# Helical minibinder replacements against a gammaproteobacterial ATP-dependent zinc protease

The binder covered a patch of strands and adjoining loops on an ATP-dependent zinc protease from Gammaproteobacteria, where hydrophobic side chains lay among threonines, lysines and accessible backbone groups. The starting design was a three-helix minibinder of 67 residues. All structures and binding outcomes here were computed, and none was measured.

Target sequence: MINTKNKTLIGSREVIFFPQLGITLRAKIDTGAKTSSLHATHLQVIEKNDQEWVSFTTLTEAKGKTSSVHCEFPVYDHRQVRSSNGQAHWRYVIEAEILLGKTKQKIELTLADRSKMQYPMLLGRTAMNQHFLVAPGKTYLQGSLSPFVSLENKCT

Starting binder: SNLAIKLEIAFAMNYVFADEPGGAKIVKELYKELESFNEKELKRALKIMKELVPIVKEIEKEEKEKQ

In silico complex, binder last:
């Protein structure tokens, strides 16, 4: 018997909040990907207190607009990933807290330039396994970028 | 749950501040303050945001119509 009492239903797209970065993004929910990915450009490695950090620019979304956000975050890992053209590229990995629905968790995120992608974030299977059931024909089951349009009807 | 309330407040803070200069820093700092709030304080903060968001929406609509 599969226990679903503690799992949150999510669609093929959801809105995710990063409390440590102060950003909110639409994410593609991708059951075909193992590891999550976050948009990053202008990536530089810096050292703080004998630890590697990454400095990068990412995005936050509000009011139908995107804004650039500068972030600095500890490096969790550095690994090679092959692109669609077959070339290996080094990618830095961070471990960040996300809020999605009633779930708070730390997830691993590879940092990659997603400028040509429709969504600035991809949520992979390792972030889904313990917390989520996916309804691929639905979207934004756990909230939208336009808060409170119907919240009084839901929260009163 | 407190986490669901915090998330609703976070979405509202993002709506109000994220497109301002330094908006993500403001959202991060405000959310950090929420981490010490009990359930009563969180429900009060949510009520405030529910009143604030429509006002911000109305101001933006009026500014677009006047410009």
């Amino acid at each position: 018997m599969i226990n679903t009492k503690n799992k949150t239903l999510i669609g093929s797209r959801e809105v995710i909040f990063f409390p440590q970065l102060g950003i909110t993004l639409r994410a593609k929910i991708d059951t075909g990907a193992k590891t999550s990915s976050l948009h990053a450009t202008h990536l530089q490695v810096i050292e703080k207190n004998d630890q590697e950090w990454v400095s990068f620019t990412t995005l936050t979304e509000a009011k139908g607009k995107t804004s650039s956000v500068h972030c600095e975050f500890p490096v969790y890992d550095h690994r090679q990933v092959r692109s669609s053209n077959g070339q290996a590229h080094w990618r830095y990995v961070i471990e960040a807290e996300i809020l999605l629905g009633k779930t708070k968790q730390k997830i691993e995120l590879t940092l990659a330039d997603r400028s040509k992608m429709q969504y600035p974030m991809l949520l992979g299977r390792t972030a889904m396994n313990q917390h989520f059931l996916v309804a691929p024909g639905k979207t934004y089951l756990q909230g939208s970028l336009s808060p409170f349009v119907s919240l009084e009807n839901k929260c009163t | 749950s407190n986490l669901a309330i915090k998330l609703e407040i976070a979405f509202a803070m993002n709506y109000v501040f994220a497109d301002e200069p330094g908006g993500a820093k403001i959202v991060k700092e405000l959310y950090k303050e929420l981490e010490s709030f009990n359930e009563k304080e969180l429900k009060r903060a949510l009520k405030i945001m529910k009143e604030l968001v429509p006002i911000v929406k109305e101001i933006e609509k009026e500014e677009k119509e006047k410009q």

Each mutant was made from the current lead, initially the starting design, and compared with it. Replacements always refer to binder residues.

## 1. F11R

Binder F11, in helix 1, rested against target V15, T24 and G143. The predicted effect of F11R on binding was about neutral, and the lead was unchanged. Arginine still reached V15 and G143 and hydrogen-bonded to the target backbone at Q142 and S144. These bonds may have offset the lost packing on T24.

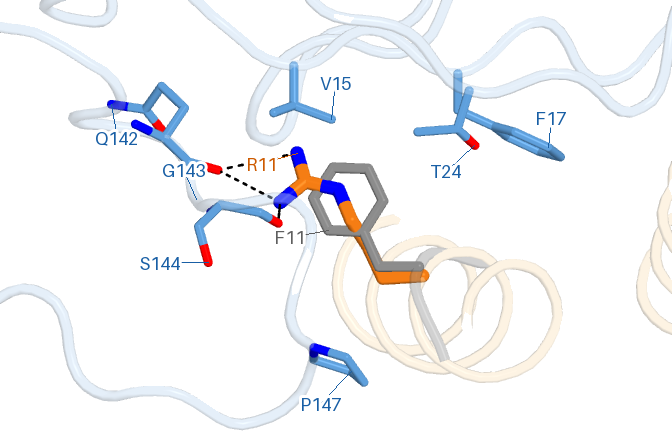
F11R near target V15, T24 and Q142–S144, with the old side chain gray, the new one orange and target residues blue. Here and below, any dashes link polar atoms that lie close in one sampled model; the text goes by what most predictions agree on, which may be fewer bonds.

## 2. Y31D and K57Q

Binder Y31, in helix 2, lay on target F17, P19 and L99, while K57, in helix 3, hydrogen-bonded to the backbone of target P147. The double mutant was probably far looser than the current lead and was dropped. It could not be placed reliably on the target. A short, charged aspartate would cover that hydrophobic patch poorly, although K57Q may also have contributed.

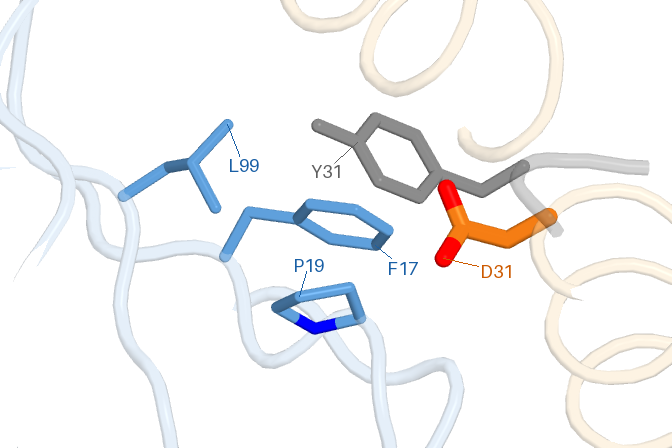
Y31D with target F17, P19 and L99.

## 3. N14H

Binder N14, in helix 1, touched target T24 and hydrogen-bonded to T60 and the E61 backbone. The binder with N14H was predicted to underperform the current lead by a wide margin. Histidine left T60 and E61, bonding instead to target T24 and the G22 backbone and leaning on F17 and I23. The ring probably could not fit the polar site as the compact amide had.

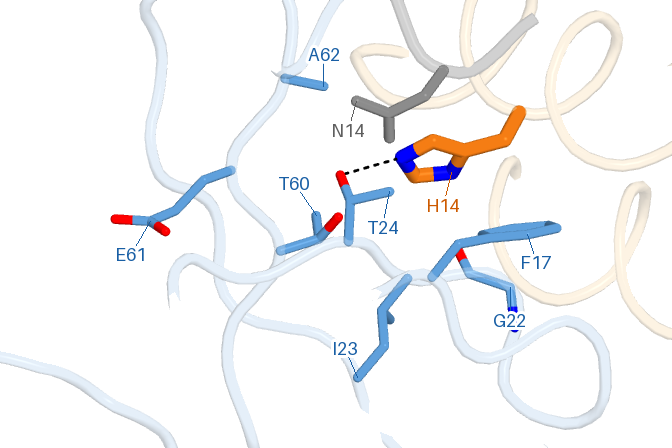
N14H among target F17, G22–T24, T60 and E61.

## 4. E8Q and F11L

In helix 1, binder E8 only grazed target F148 and L151, and F11 sat on target V15, T24 and G143. The mutant behaved in the models as an improved binder and became the current lead. Q8 remained marginal, L11 lay against target G143, and binder N14 gained a hydrogen bond to target T24. A smaller residue at 11 may have let the helix settle, but its effect could not be separated from the charge removal at 8.

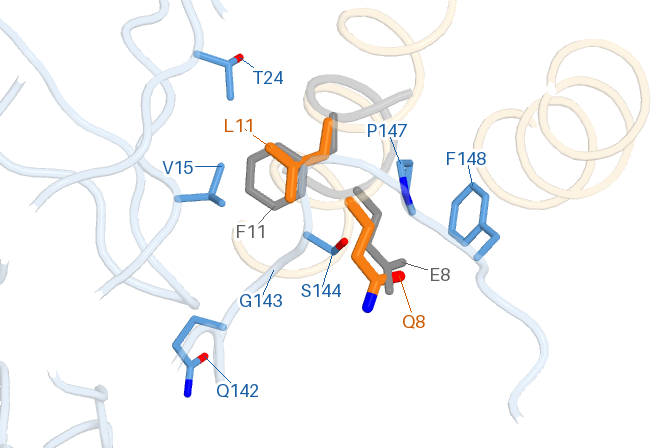
F11L and E8Q near target V15, T24, G143 and F148.

## 5. L7Y

Binder L7, in helix 1, contacted target L99, L100 and G101. L7Y appeared beneficial to predicted binding and was carried forward with E8Q and F11L. Tyrosine kept those contacts, extended to target V15, Q142 and G143, and hydrogen-bonded to the V15 backbone. Binder Q8 also gained a bond to the target Q142 backbone. The ring likely filled space that leucine had left open, with its hydroxyl providing a polar anchor.

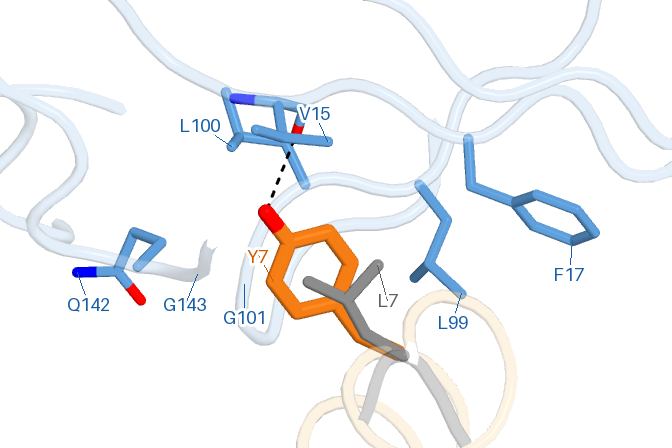
L7Y among target V15, L99–G101, Q142 and G143.

## 6. Y7H and V16P

Binder Y7 bridged target V15, L99–G101, Q142 and G143, whereas V16, later in helix 1, hardly met target K63. After Y7H and V16P, the binder was expected to show a large loss in affinity relative to the current lead. Histidine bonded to the target backbone at V15, G101 and Q142 but no longer packed against V15 or G143. Reduced packing, distortion of the helix by proline, or both could have been responsible.

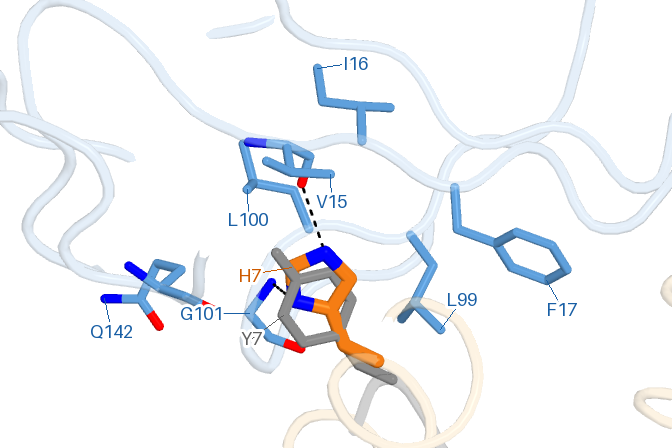
Y7H beside target V15, L99–G101 and Q142.

## 7. Q8K and A10K

In helix 1, binder Q8 hydrogen-bonded to the target Q142 backbone, and A10 sat against target F17. The computed effect of Q8K with A10K was strongly unfavorable. K8 lost the bond, K10 stayed on F17, and neighboring helix 1 contacts rearranged. A long, charged residue may have crowded the space that alanine occupied, though neither replacement was tested alone.

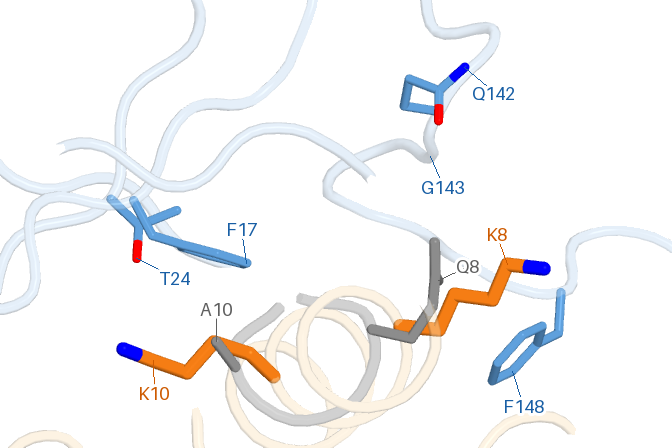
A10K and Q8K near target F17, Q142 and F148.

## 8. A18G and Y31F

Binder A18, in a loop, skimmed target T60, A62 and S67, while Y31 covered target F17, P19 and L99. A18G with Y31F was probably indistinguishable from the current lead, which stayed in place. Phenylalanine preserved the packing, suggesting that the ring mattered more than the hydroxyl. Binder N14 lost its hydrogen bonds to target T24 and T60 without an evident penalty.

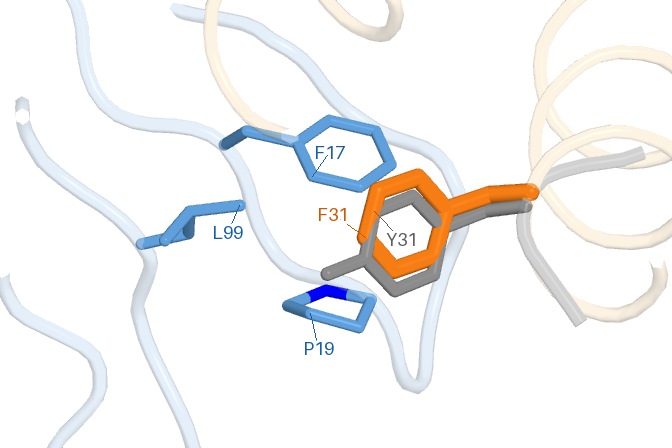
Y31F against target F17, P19 and L99.

## 9. Y15L and A24E

Binder Y15, in helix 1, lay against target K63, S146 and P147 and made a backbone hydrogen bond to K63. Binder A24, in helix 2, touched target V69. The double mutant was predicted to underperform the current lead. L15 contacted target A62, K63, L145 and P147 but lacked the hydrogen bond, and E24 sat against target I23 and V69. Either losing the ring or placing a charge against hydrophobic residues could have cost binding.

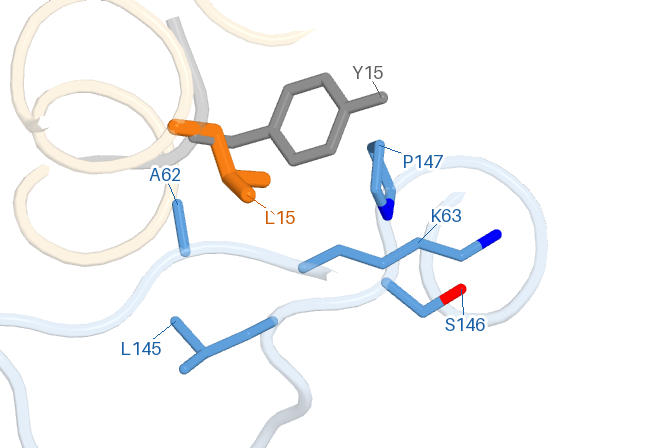
Y15L near target A62, K63 and L145–P147.

## 10. K6E and E35D

Binder K6 and E35 were peripheral, brushing target L99 and K104 respectively. In the models, this mutant behaved as a binder equivalent to the current lead and was not retained. E6 stayed marginal, D35 had no persistent contact, and binder Y31 gained a hydrogen bond to target K104. These rim positions probably contributed little.

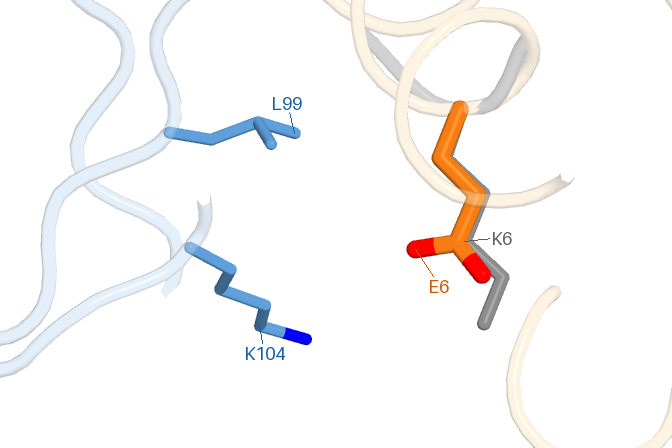
K6E near target L99 and K104.

## 11. Y7K and Q8A

Binder Y7 spanned the site between target V15, L99 and G143, and Q8 bonded to the target Q142 backbone. Y7K with Q8A appeared highly detrimental to predicted binding. Lysine touched target G101 and bonded to the Q142 backbone but gave up V15, L99 and L100, while A8 made little contact. A narrow, charged chain was likely a poor substitute for the ring, although the lost Q8 bond may have added to the effect.

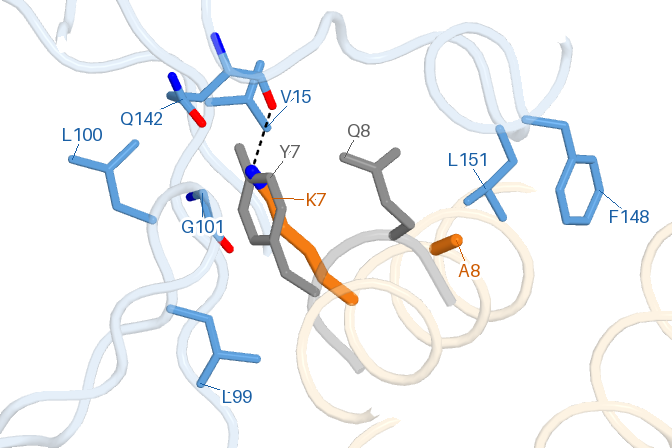
Y7K and Q8A with target V15, L99–G101, Q142 and F148.

## 12. V27W

Binder V27, in helix 2, fitted against target F17 and G22. After V27W, a large loss in affinity relative to the current lead was predicted. Tryptophan lay on target F17 and P19 and left G22, while binder K28 lost target Q20 and helix 1 contacts shifted. The indole was probably too bulky for this close-fitting site.

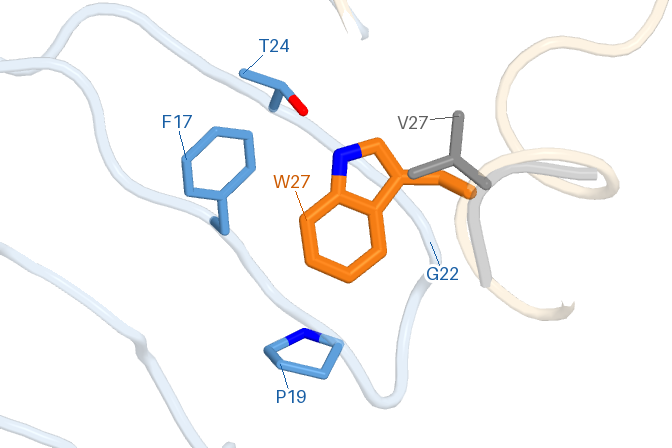
V27W beside target F17, P19 and G22.

## 13. N14D and A24M

Binder N14 hydrogen-bonded to target T24, T60 and the E61 backbone, and A24 touched target V69. The predicted effect of N14D with A24M was strongly unfavorable. Aspartate kept only T24, methionine reached target I23 as well as V69, and binder L46 and K50 came away from target F148. Aspartate lacks the amide's hydrogen-bond donor, which could explain the lost bonds, but the bulk of methionine could also have mattered.

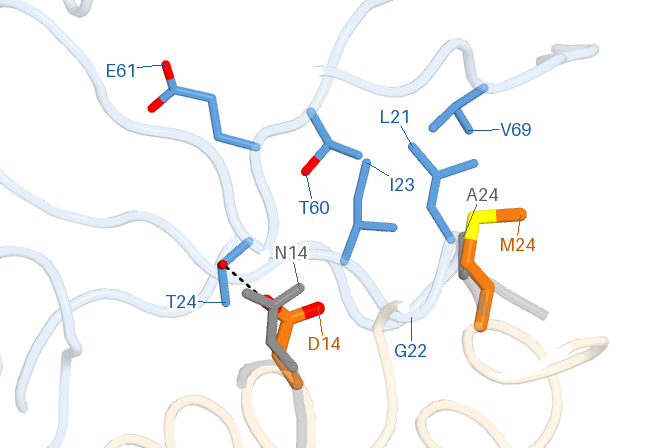
N14D and A24M near target I23, T24, T60, E61 and V69.

## 14. Q8D and Y31E

Binder Q8 bonded to the target Q142 backbone, and Y31 rested on target F17, P19 and L99. Q8D with Y31E was probably much looser than the current lead. No dependable binding arrangement emerged. As in mutant 2, an acid facing this hydrophobic patch was a plausible cause, though again it came with a second replacement.

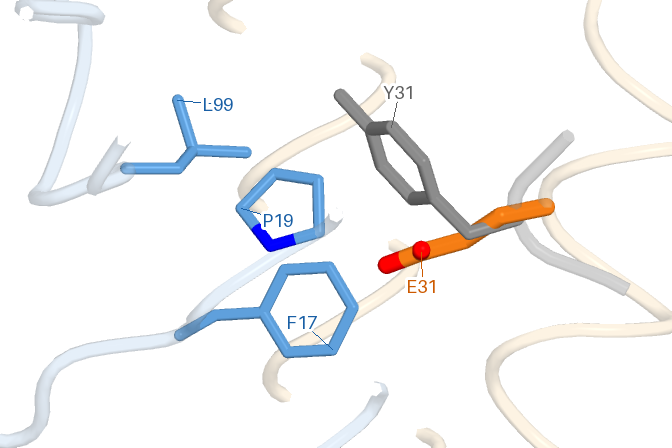
Y31E laid onto the earlier design's pose, with target F17, P19 and L99.

## 15. K6W and L11Y

Binder K6 scarcely reached target L99, whereas L11 in the current lead nestled against target V15, T24, G143 and S144. The binder with K6W and L11Y was predicted to fall far short of the lead. W6 found no stable contact, Y11 moved to target L145, P147 and F148, and the binder shifted, loosening the start of helix 1. Tyrosine may have been hard to accommodate alongside binder Y7, although phenylalanine and arginine had fitted before Y7 was introduced, and W6 could have played a part.

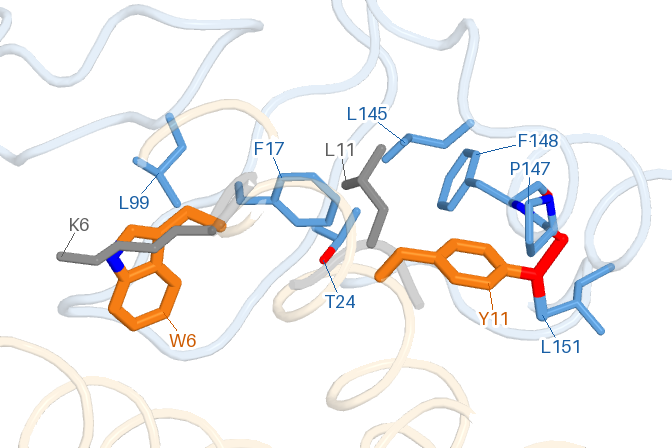
L11Y and K6W with target T24, L99, L145, P147 and F148.

## 16. L11V

Binder L11 contacted target V15, T24, G143 and S144. L11V behaved in the models as a binder equivalent to the current lead, so leucine stayed. Valine kept V15 and touched target P147, while the bonds from binder Q8 to target Q142 and from binder N14 to target T24 disappeared. The site seemed to tolerate a smaller aliphatic residue.

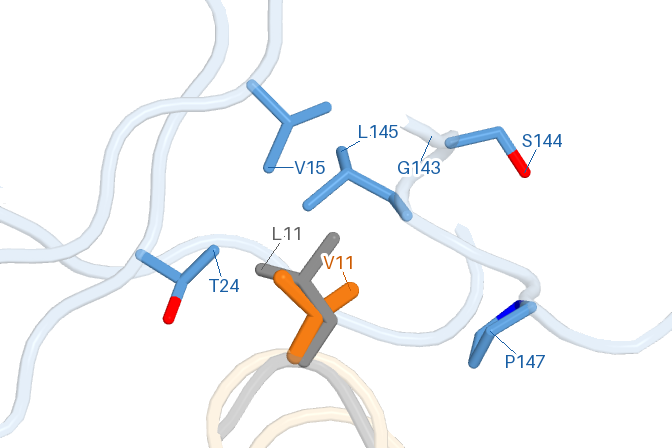
L11V near target V15, T24, G143 and P147.

## 17. E60D

Binder E60, in helix 3, formed a salt bridge with target K63. E60D appeared inconsequential for predicted binding and was not retained. Aspartate preserved the bridge, probably because the flexible lysine could reach either acid.

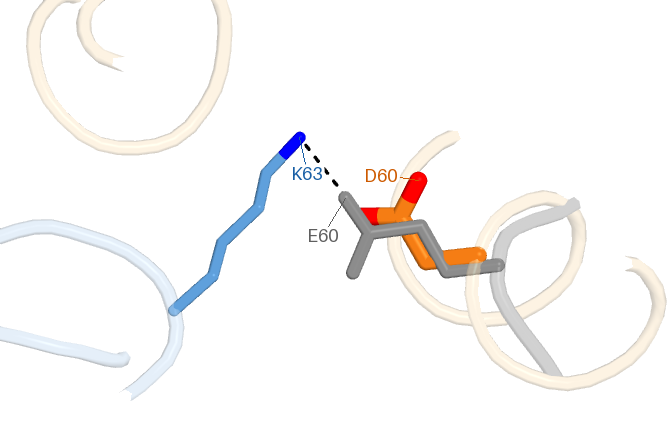
E60D beside target K63.

## 18. M49K

Binder M49, in helix 3, made only glancing contact with target F148 in the current lead. After M49K, the binder was expected to show a large loss in affinity. The complex could no longer be modelled with confidence. So light a contact did not explain this, although methionine may have supported the binder's own core.

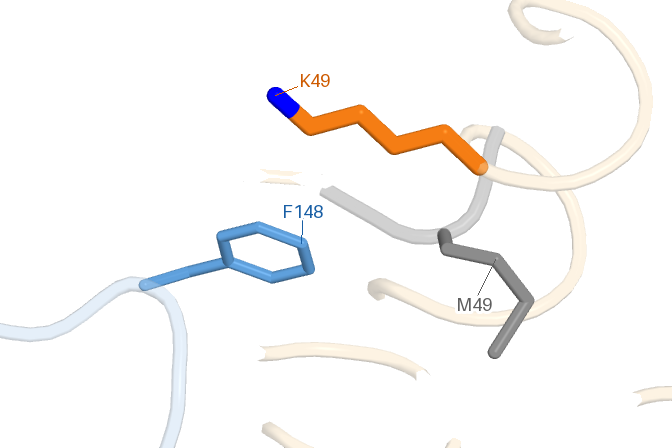
M49K laid onto the earlier design's pose, with target F148.

## The resulting design

The best design overall was mutant 5, carrying L7Y, E8Q and F11L. It was predicted to bind far better than the starting design, with a confidently modelled interface.

Final binder: SNLAIKYQIALAMNYVFADEPGGAKIVKELYKELESFNEKELKRALKIMKELVPIVKEIEKEEKEKQ

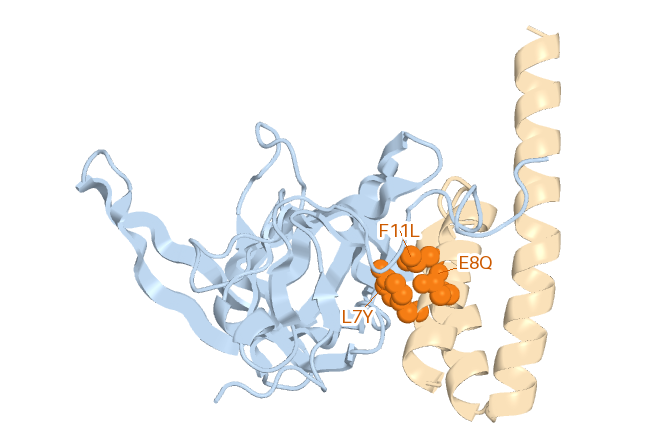
The final complex, with the target pale blue, the binder pale orange and side chains that differ from the start as orange spheres.

## What the target favored

In helix 1, the predictions favored tyrosine at binder position 7, packing between target V15, L99–G101 and G143 while bonding to the backbone. They favored asparagine at 14, facing target T24, T60 and E61, although its threonine bonds were not individually essential. Leucine and valine both suited position 11. Glutamine at 8, alanine at 10 and tyrosine at 15 were also preferred, on evidence from paired replacements only.

In helix 2, the models favored a compact hydrophobic residue at 27 and an aromatic ring at 31, both against target F17, with alanine at 24 again supported only by pairs. Binder L46, K50 and V53 covered target F148, and binder D19 and either acid at 60 paired with target K63.

The clearest things to avoid, according to the predictions, were histidine at binder position 14, tryptophan at 27 and lysine at 49. Paired replacements also argued against acids at 31 and against exchanging Y7 for histidine or lysine.